The chemical problem at this site on a bacterial VRR-NUC domain-containing protein is a mixed surface. A β-strand offers backbone hydrogen bonds, while the helices beside it present aromatic, aliphatic and charged side chains. A 77-residue minibinder has to accommodate both. All structures and binding effects here are computed predictions, not laboratory measurements.

Target: MTQEAFFHDWLVSHLQVRLARDYKEIKANIGEDRKHEFNKHYPDLILANQGMVLAIMEVETEESTTAEQAGRWKELAGLGAKLILMVPNHTRPKVMDLVLQAGLAGKVGVGSYEITIKM

Starting binder: NRETIISVRLDLENYRIELEFVFYEKDGKLYLRIIETIEDKNGNVTRRVLKEAFLGDAEEFDLSDMLKAAPKANAVQ

The predicted pose of the binder on its target:
């Protein structure tokens, strides 16, 4: 497991816990076990209330914020639930450019994260 | 008594959430405190402890492996 994959999965698991305030039914696809399908895809998080999927969330890393990955965002945005991207804070300008190029402006939510370690 | 803090800041459309995972040692034992800070769009800030947990004897826990997996974390001294 790469360092980046470990942080991705760690962040997905903690988002699952934190988002429970807004969504009562949350499913997470962590690691290589793709347990939870939404419309033939396996988003990092499937966010639902009362049996209805309201949003799906993808956690990106610096390495995955690419034009190729934006193709995946376009597919995910078309599945009938709101797509929310969680990206490293310093990549927000690049992500906004990729979102625009994919025709997704105004159609996806973009949140960001920053990880700080104090020792 | 050392502390290691992993902070995750989440910026969402209507509010900002900061999660602090505080790993601290006290009397040879390792603990975790999770602190949530929420700032809404009006600038109102709430801060609360979401969880406190005992993780075990400090000598049996190795944070260094977890820290090696933090490729873009900013170290603050």
């Amino acid at each position: 497991m790469t360092q980046e994959a470990f942080f991705h999965d760690w962040l997905v698991s903690h988002l699952q816990v934190r988002l429970a305030r807004d969504y009562k039914e949350i499913k997470a696809n962590i690691g290589e076990d793709r347990k939870h399908e939404f419309n033939k895809h396996y988003p990092d998080l499937i966010l639902a209330n009362q049996g209805m999927v309201l949003a799906i969330m993808e956690v990106e890393t610096e390495e995955s914020t690419t034009a190729e990955q934006a193709g995946r965002w376009k597919e995910l945005a078309g599945l009938g639930a709101k797509l929310i991207l969680m990206v490293p804070n310093h990549t927000r300008p690049k992500v906004m450019d990729l979102v625009l190029q994919a025709g997704l402006a105004g159609k996806v939510g973009v949140g960001s994260y920053e990880i700080t370690i104090k020792m | 008594n050392r502390e290691t803090i992993i902070s995750v800041r989440l910026d969402l459309e209507n509010y900002r959430i900061e999660l602090e995972f505080v790993f601290y040692e006290k009397d040879g034992k390792l603990y975790l405190r999770i602190i949530e800070t929420i700032e809404d769009k009006n600038g109102n800030v709430t801060r609360r402890v979401l969880k406190e947990a005992f993780l075990g004897d400090a000598e049996e826990f190795d944070l260094s492996d977890m820290l090696k997996a933090a490729p873009k974390a900013n170290a603050v001294q």

The starting design is the first lead. Its strand 1 pairs with the target strand from S112 to K118, its sheet faces target W10, H14 and R18, and its helix reaches target F6, F7 and I117.

## Mutant 1

The predicted binding call for I6V/R9E/A69R is a loss. No reliable pose emerges. In the lead, binder I6 touches target W10, R9 forms a salt bridge with target E114, and A69 sits against target F6 and F7. Disturbing any of these could be responsible.

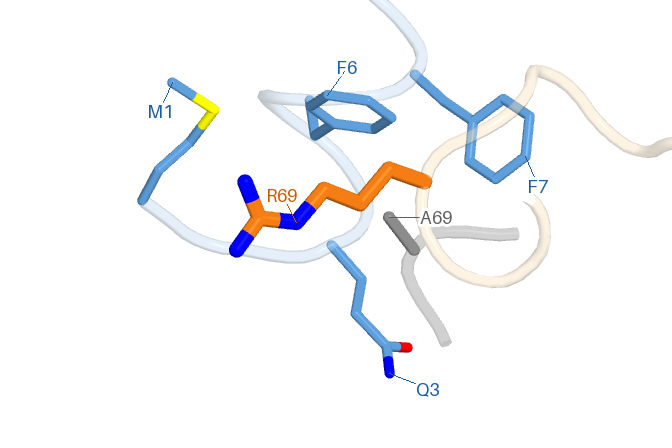
A69R overlaid on the earlier pose, with the old side chain gray, the new one orange, and target Q3, F6 and F7 blue. Only one of the repeated predictions is pictured each time, with dashes for its possible hydrogen bonds; the text counts only contacts that most of the models share.

## Mutant 2

V8Y/E36T/V76F is modeled here, and it appears to impair binding. The pose is uncertain. Tyrosine may crowd the spot where binder V8 meets target W10, but threonine also removes the charge that paired with target R21.

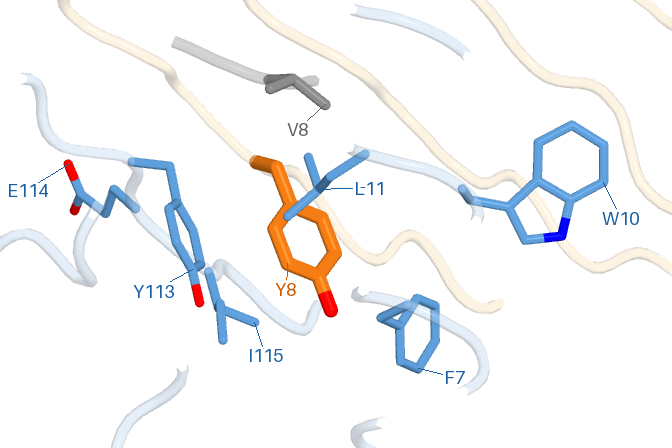
V8Y with target F7, W10, L11 and I115.

## Mutant 3

With L50F/A70Y installed, the binder is expected to be equivalent to the current lead. F50, on strand 4, reaches target H14 and V17. Helix residue Y70 lies against target F7 and I115 and hydrogen-bonds to the backbone of target E4 and H8. Losses elsewhere, including the salt bridge to target R21, may offset these additions.

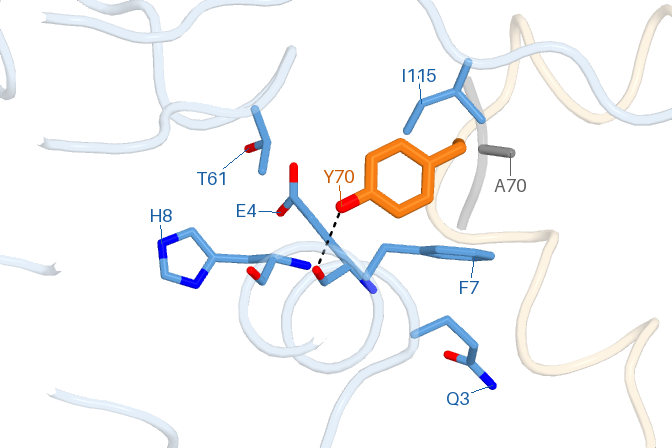
A70Y near target E4, F7, H8 and I115, with the old binder overlaid on the new pose.

## Mutant 4

The modeled interaction between the target and the R9K/L19F/F21M variant is essentially unaffected. K9 keeps the backbone pairing with target E114 but loses the salt bridge. On strand 2, F19 spreads across target W10, H14 and R18 while M21 gives up H14, which looks like a redistribution of packing.

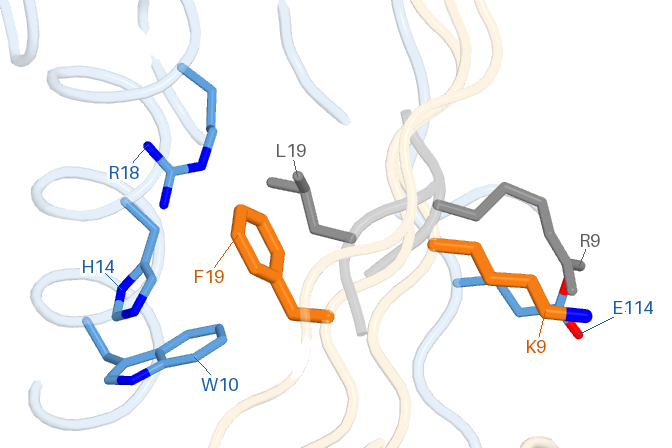
R9K and L19F with target W10, H14, R18 and E114.

## Mutant 5

V8S/A69S/V76N is predicted to underperform the current lead. It cannot be placed with confidence. Serines replace nonpolar groups facing target W10, F6 and F7, plausibly a poor trade beside aromatic rings, though V76N may contribute.

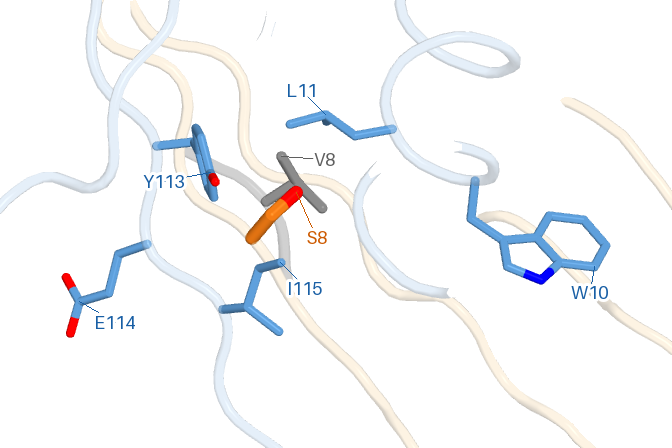
V8S with target W10, L11, Y113 and I115.

## Mutant 6

For D11P, the computed call is a loss. Binder D11 hydrogen-bonds to target S112 through both backbone and side chain, and the mutant has no dependable pose. Proline lacks an amide hydrogen and constrains the backbone, so it probably disrupts strand pairing.

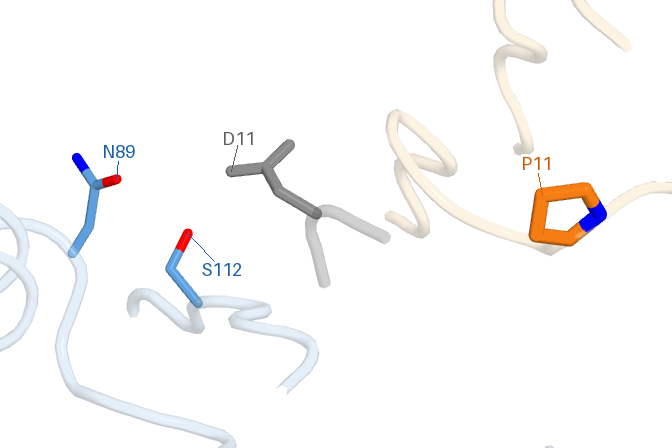
D11P overlaid on the earlier pose, near target N89 and S112.

## Mutant 7

In the model, D11H/L19P/A69I appears to impair binding. The pose is unresolved. Proline may distort binder strand 2 where it meets target R18, but the changes facing target S112, F6 and F7 cannot be excluded.

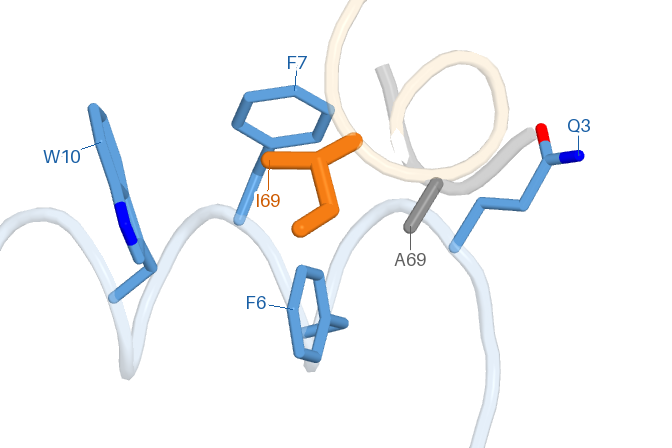
A69I overlaid on the earlier pose, near target F6, F7 and W10.

## Mutant 8

With E3Q/E36D in place, the prediction is an equivalent binder. Binder E3 only grazes the target's C-terminus, and aspartate shortens the acid that paired with target R21. The pose is too uncertain to say whether that bridge survives.

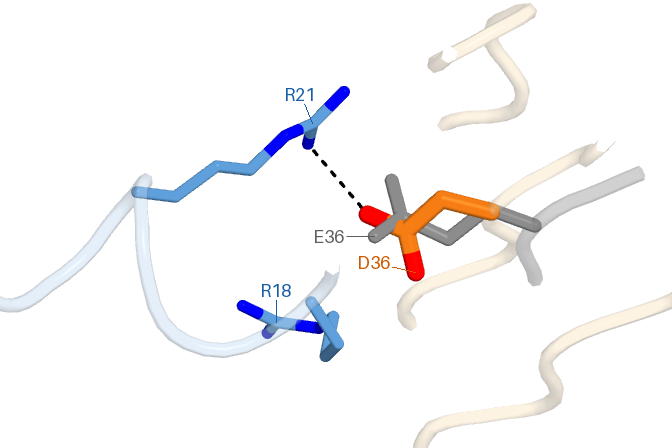
E36D with target R18 and R21.

## Mutant 9

The predicted interaction with the R9M variant is about unchanged. Methionine keeps the backbone pairing with target E114 and drops the salt bridge, suggesting that the bridge adds little.

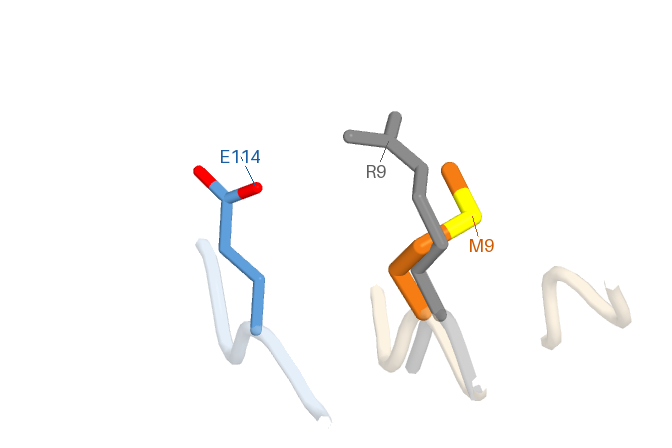
R9M with target E114.

## Mutant 10

D11V is predicted to outperform the current lead by a wide margin. Valine gives up the side-chain hydrogen bond to target S112 but keeps the backbone pairing. Its β-branched shape favors strands and may steady this one.

The pose also shifts: binder Y15 settles against target D22, L63 against I117, and L67 trades target I117 for F6. D11V is carried forward.

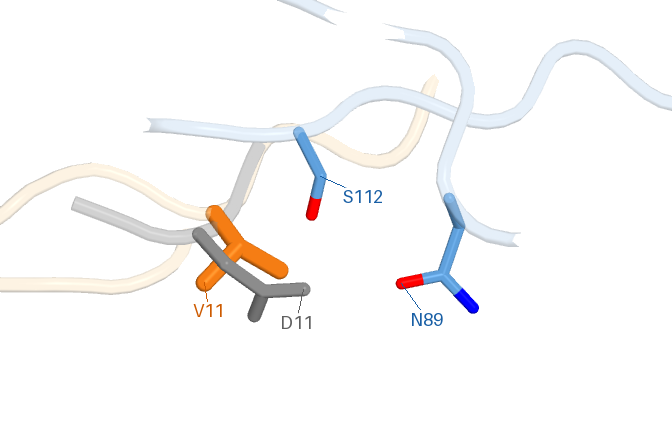
D11V with target N89 and S112.

## Mutant 11

The modeled call for L10K is a large loss. Binder L10, on strand 1, rests against target L15, and the mutant has no trustworthy pose. Burying a charge against this nonpolar patch is the likely cost.

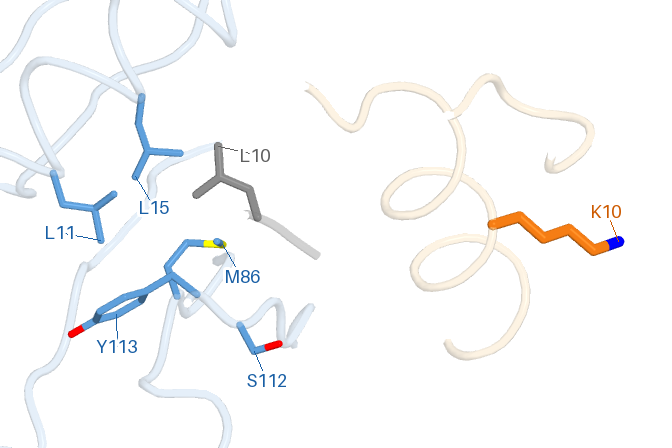
L10K overlaid on the earlier pose, near target L11, L15 and M86.

## Mutant 12

Modeling S7T/N74Y suggests enhanced binding. T7 keeps the backbone pairing with target T116 and adds β-branching. In the helix, N74 had been hydrogen-bonding to target H14 and R18, whereas tyrosine lies against target V17 and R18. Either mutation could explain the gain, and both enter the lead.

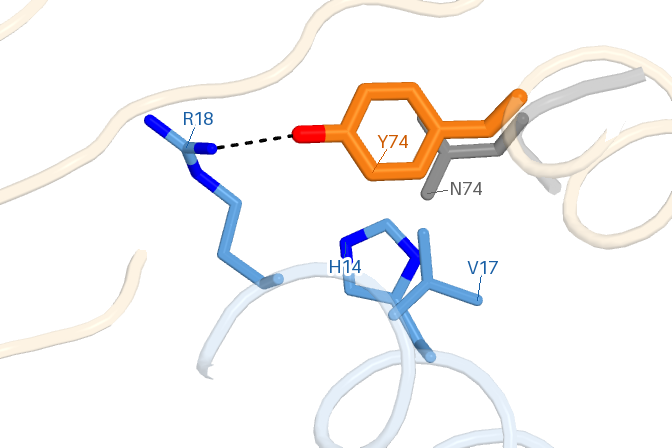
N74Y with target H14, V17 and R18.

## Mutant 13

With V8I/Y74S/V76Q installed, the binder is expected to be far inferior. I8 adds contact with target I115, but the pose shifts. Binder position 74 leaves target V17 and R18 to pair with the backbone of target I115 and I117, and Q76 also pairs with I117. These bonds apparently fail to repay lost packing, including that against target L15.

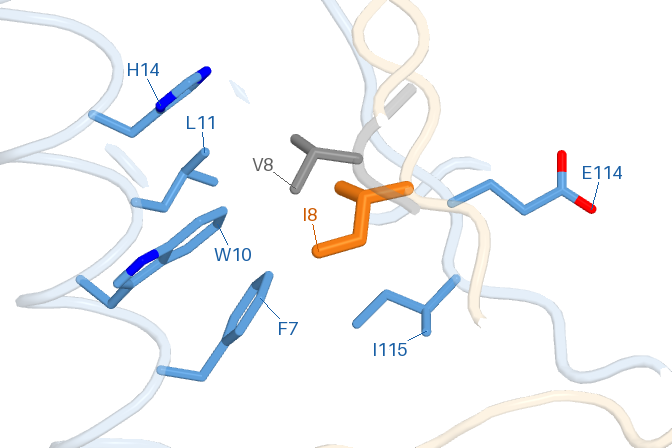
V8I with target W10, L11, H14 and I115.

## Mutant 14

The computed interaction with the V8A/E13G/Y15F variant suffers badly. A8 still touches target W10. Glycine removes the binder loop's salt bridge to target K82, and F15, lacking the hydroxyl, loses its hold on target D22. These polar contacts may matter, but so may the smaller side chain at 8.

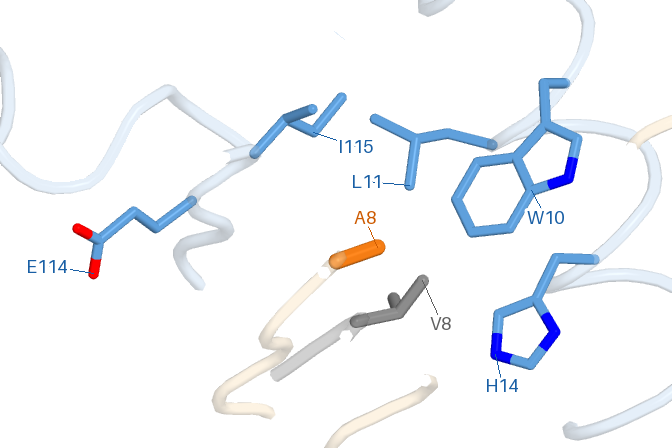
V8A with target W10, L11, H14 and I115.

## Mutant 15

V8I/Y74S is predicted to fall far below the current lead. The pose shifts again, with I8 reaching target I115 and S74 leaving target V17 and R18 to skim I115 and T116. V76Q is therefore not needed for a large loss, though the remaining mutations cannot be separated.

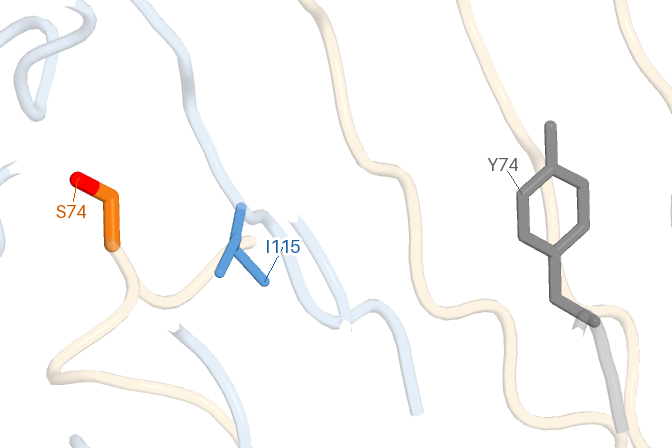
Y74S near target I115, with the old binder overlaid on the new pose.

## Mutant 16

The predicted call for E3D/R9E/P71A is a gain. D3 stays peripheral. E9 keeps its backbone pairing and hydrogen-bonds to target N89, despite the like charge of nearby target E114. Alanine has less contact with target W10 than P71 did, but may suit the binder helix better. The contacts single out no cause, and all three mutations are kept.

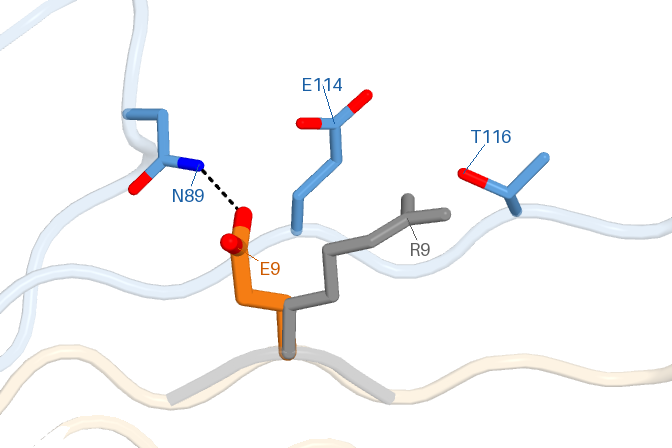
R9E with target N89, E114 and T116.

## Mutant 17

V8I/Y74S/A75K appears in the model to enhance binding. I8 now lies against target W10 and H14. S74 stays on the target helix, hydrogen-bonding to W10 and H14 and, through its backbone, to R18. K75 hydrogen-bonds to target S13, where alanine only brushed V17.

V8I/Y74S was unfavorable in mutant 15. Lysine may help hold the helix in place, but the background now includes E3D/R9E/P71A, so A75K cannot take sole credit. All three mutations are carried forward.

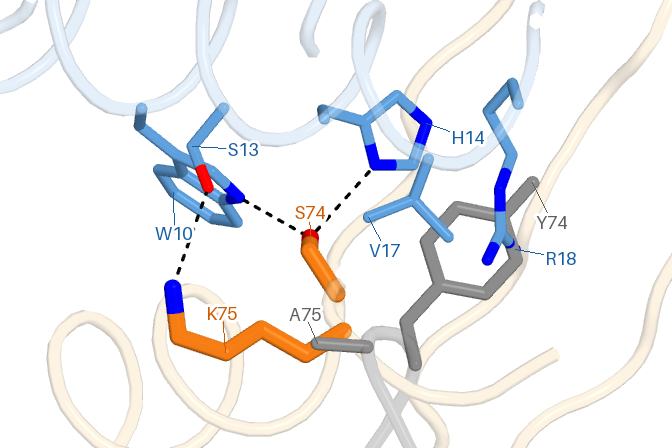
Y74S and A75K with target W10, S13, H14, V17 and R18.

## The final design

Mutant 17 is the best overall, with a confidently modeled interface and much better predicted binding than the start. It carries E3D/S7T/V8I/R9E/D11V/P71A/N74S/A75K.

Final binder: NRDTIITIELVLENYRIELEFVFYEKDGKLYLRIIETIEDKNGNVTRRVLKEAFLGDAEEFDLSDMLKAAAKASKVQ

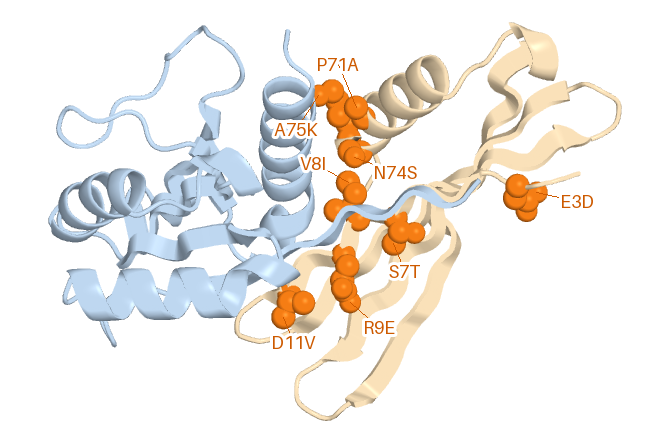
The final complex, with the target pale blue, the binder pale orange and side chains that differ from the start as orange spheres.

## What this target wants

The predictions favor an unbroken strand pairing binder positions 5, 7, 9 and 11 with target K118, T116, E114 and S112. Valine at 11 is the clearest single gain, while position 9 tolerates positive, neutral or negative side chains.

They also favor aliphatic residues at binder 8, 10 and 12, covering target W10, H14, L15, L19 and M86, and retention of Y15 against target D22. On the binder helix, L67, A70 and A71 cover the target's F6, F7 and W10 cluster. Position 74 depends on context: tyrosine against target V17 serves in one lead, and serine bonding to target W10 and H14, alongside K75, in another.

The models argue against proline in the pairing strand and lysine at binder 10. Combinations that pull the binder helix off the target's H14 to R18 face also fare poorly, even when they add new contacts.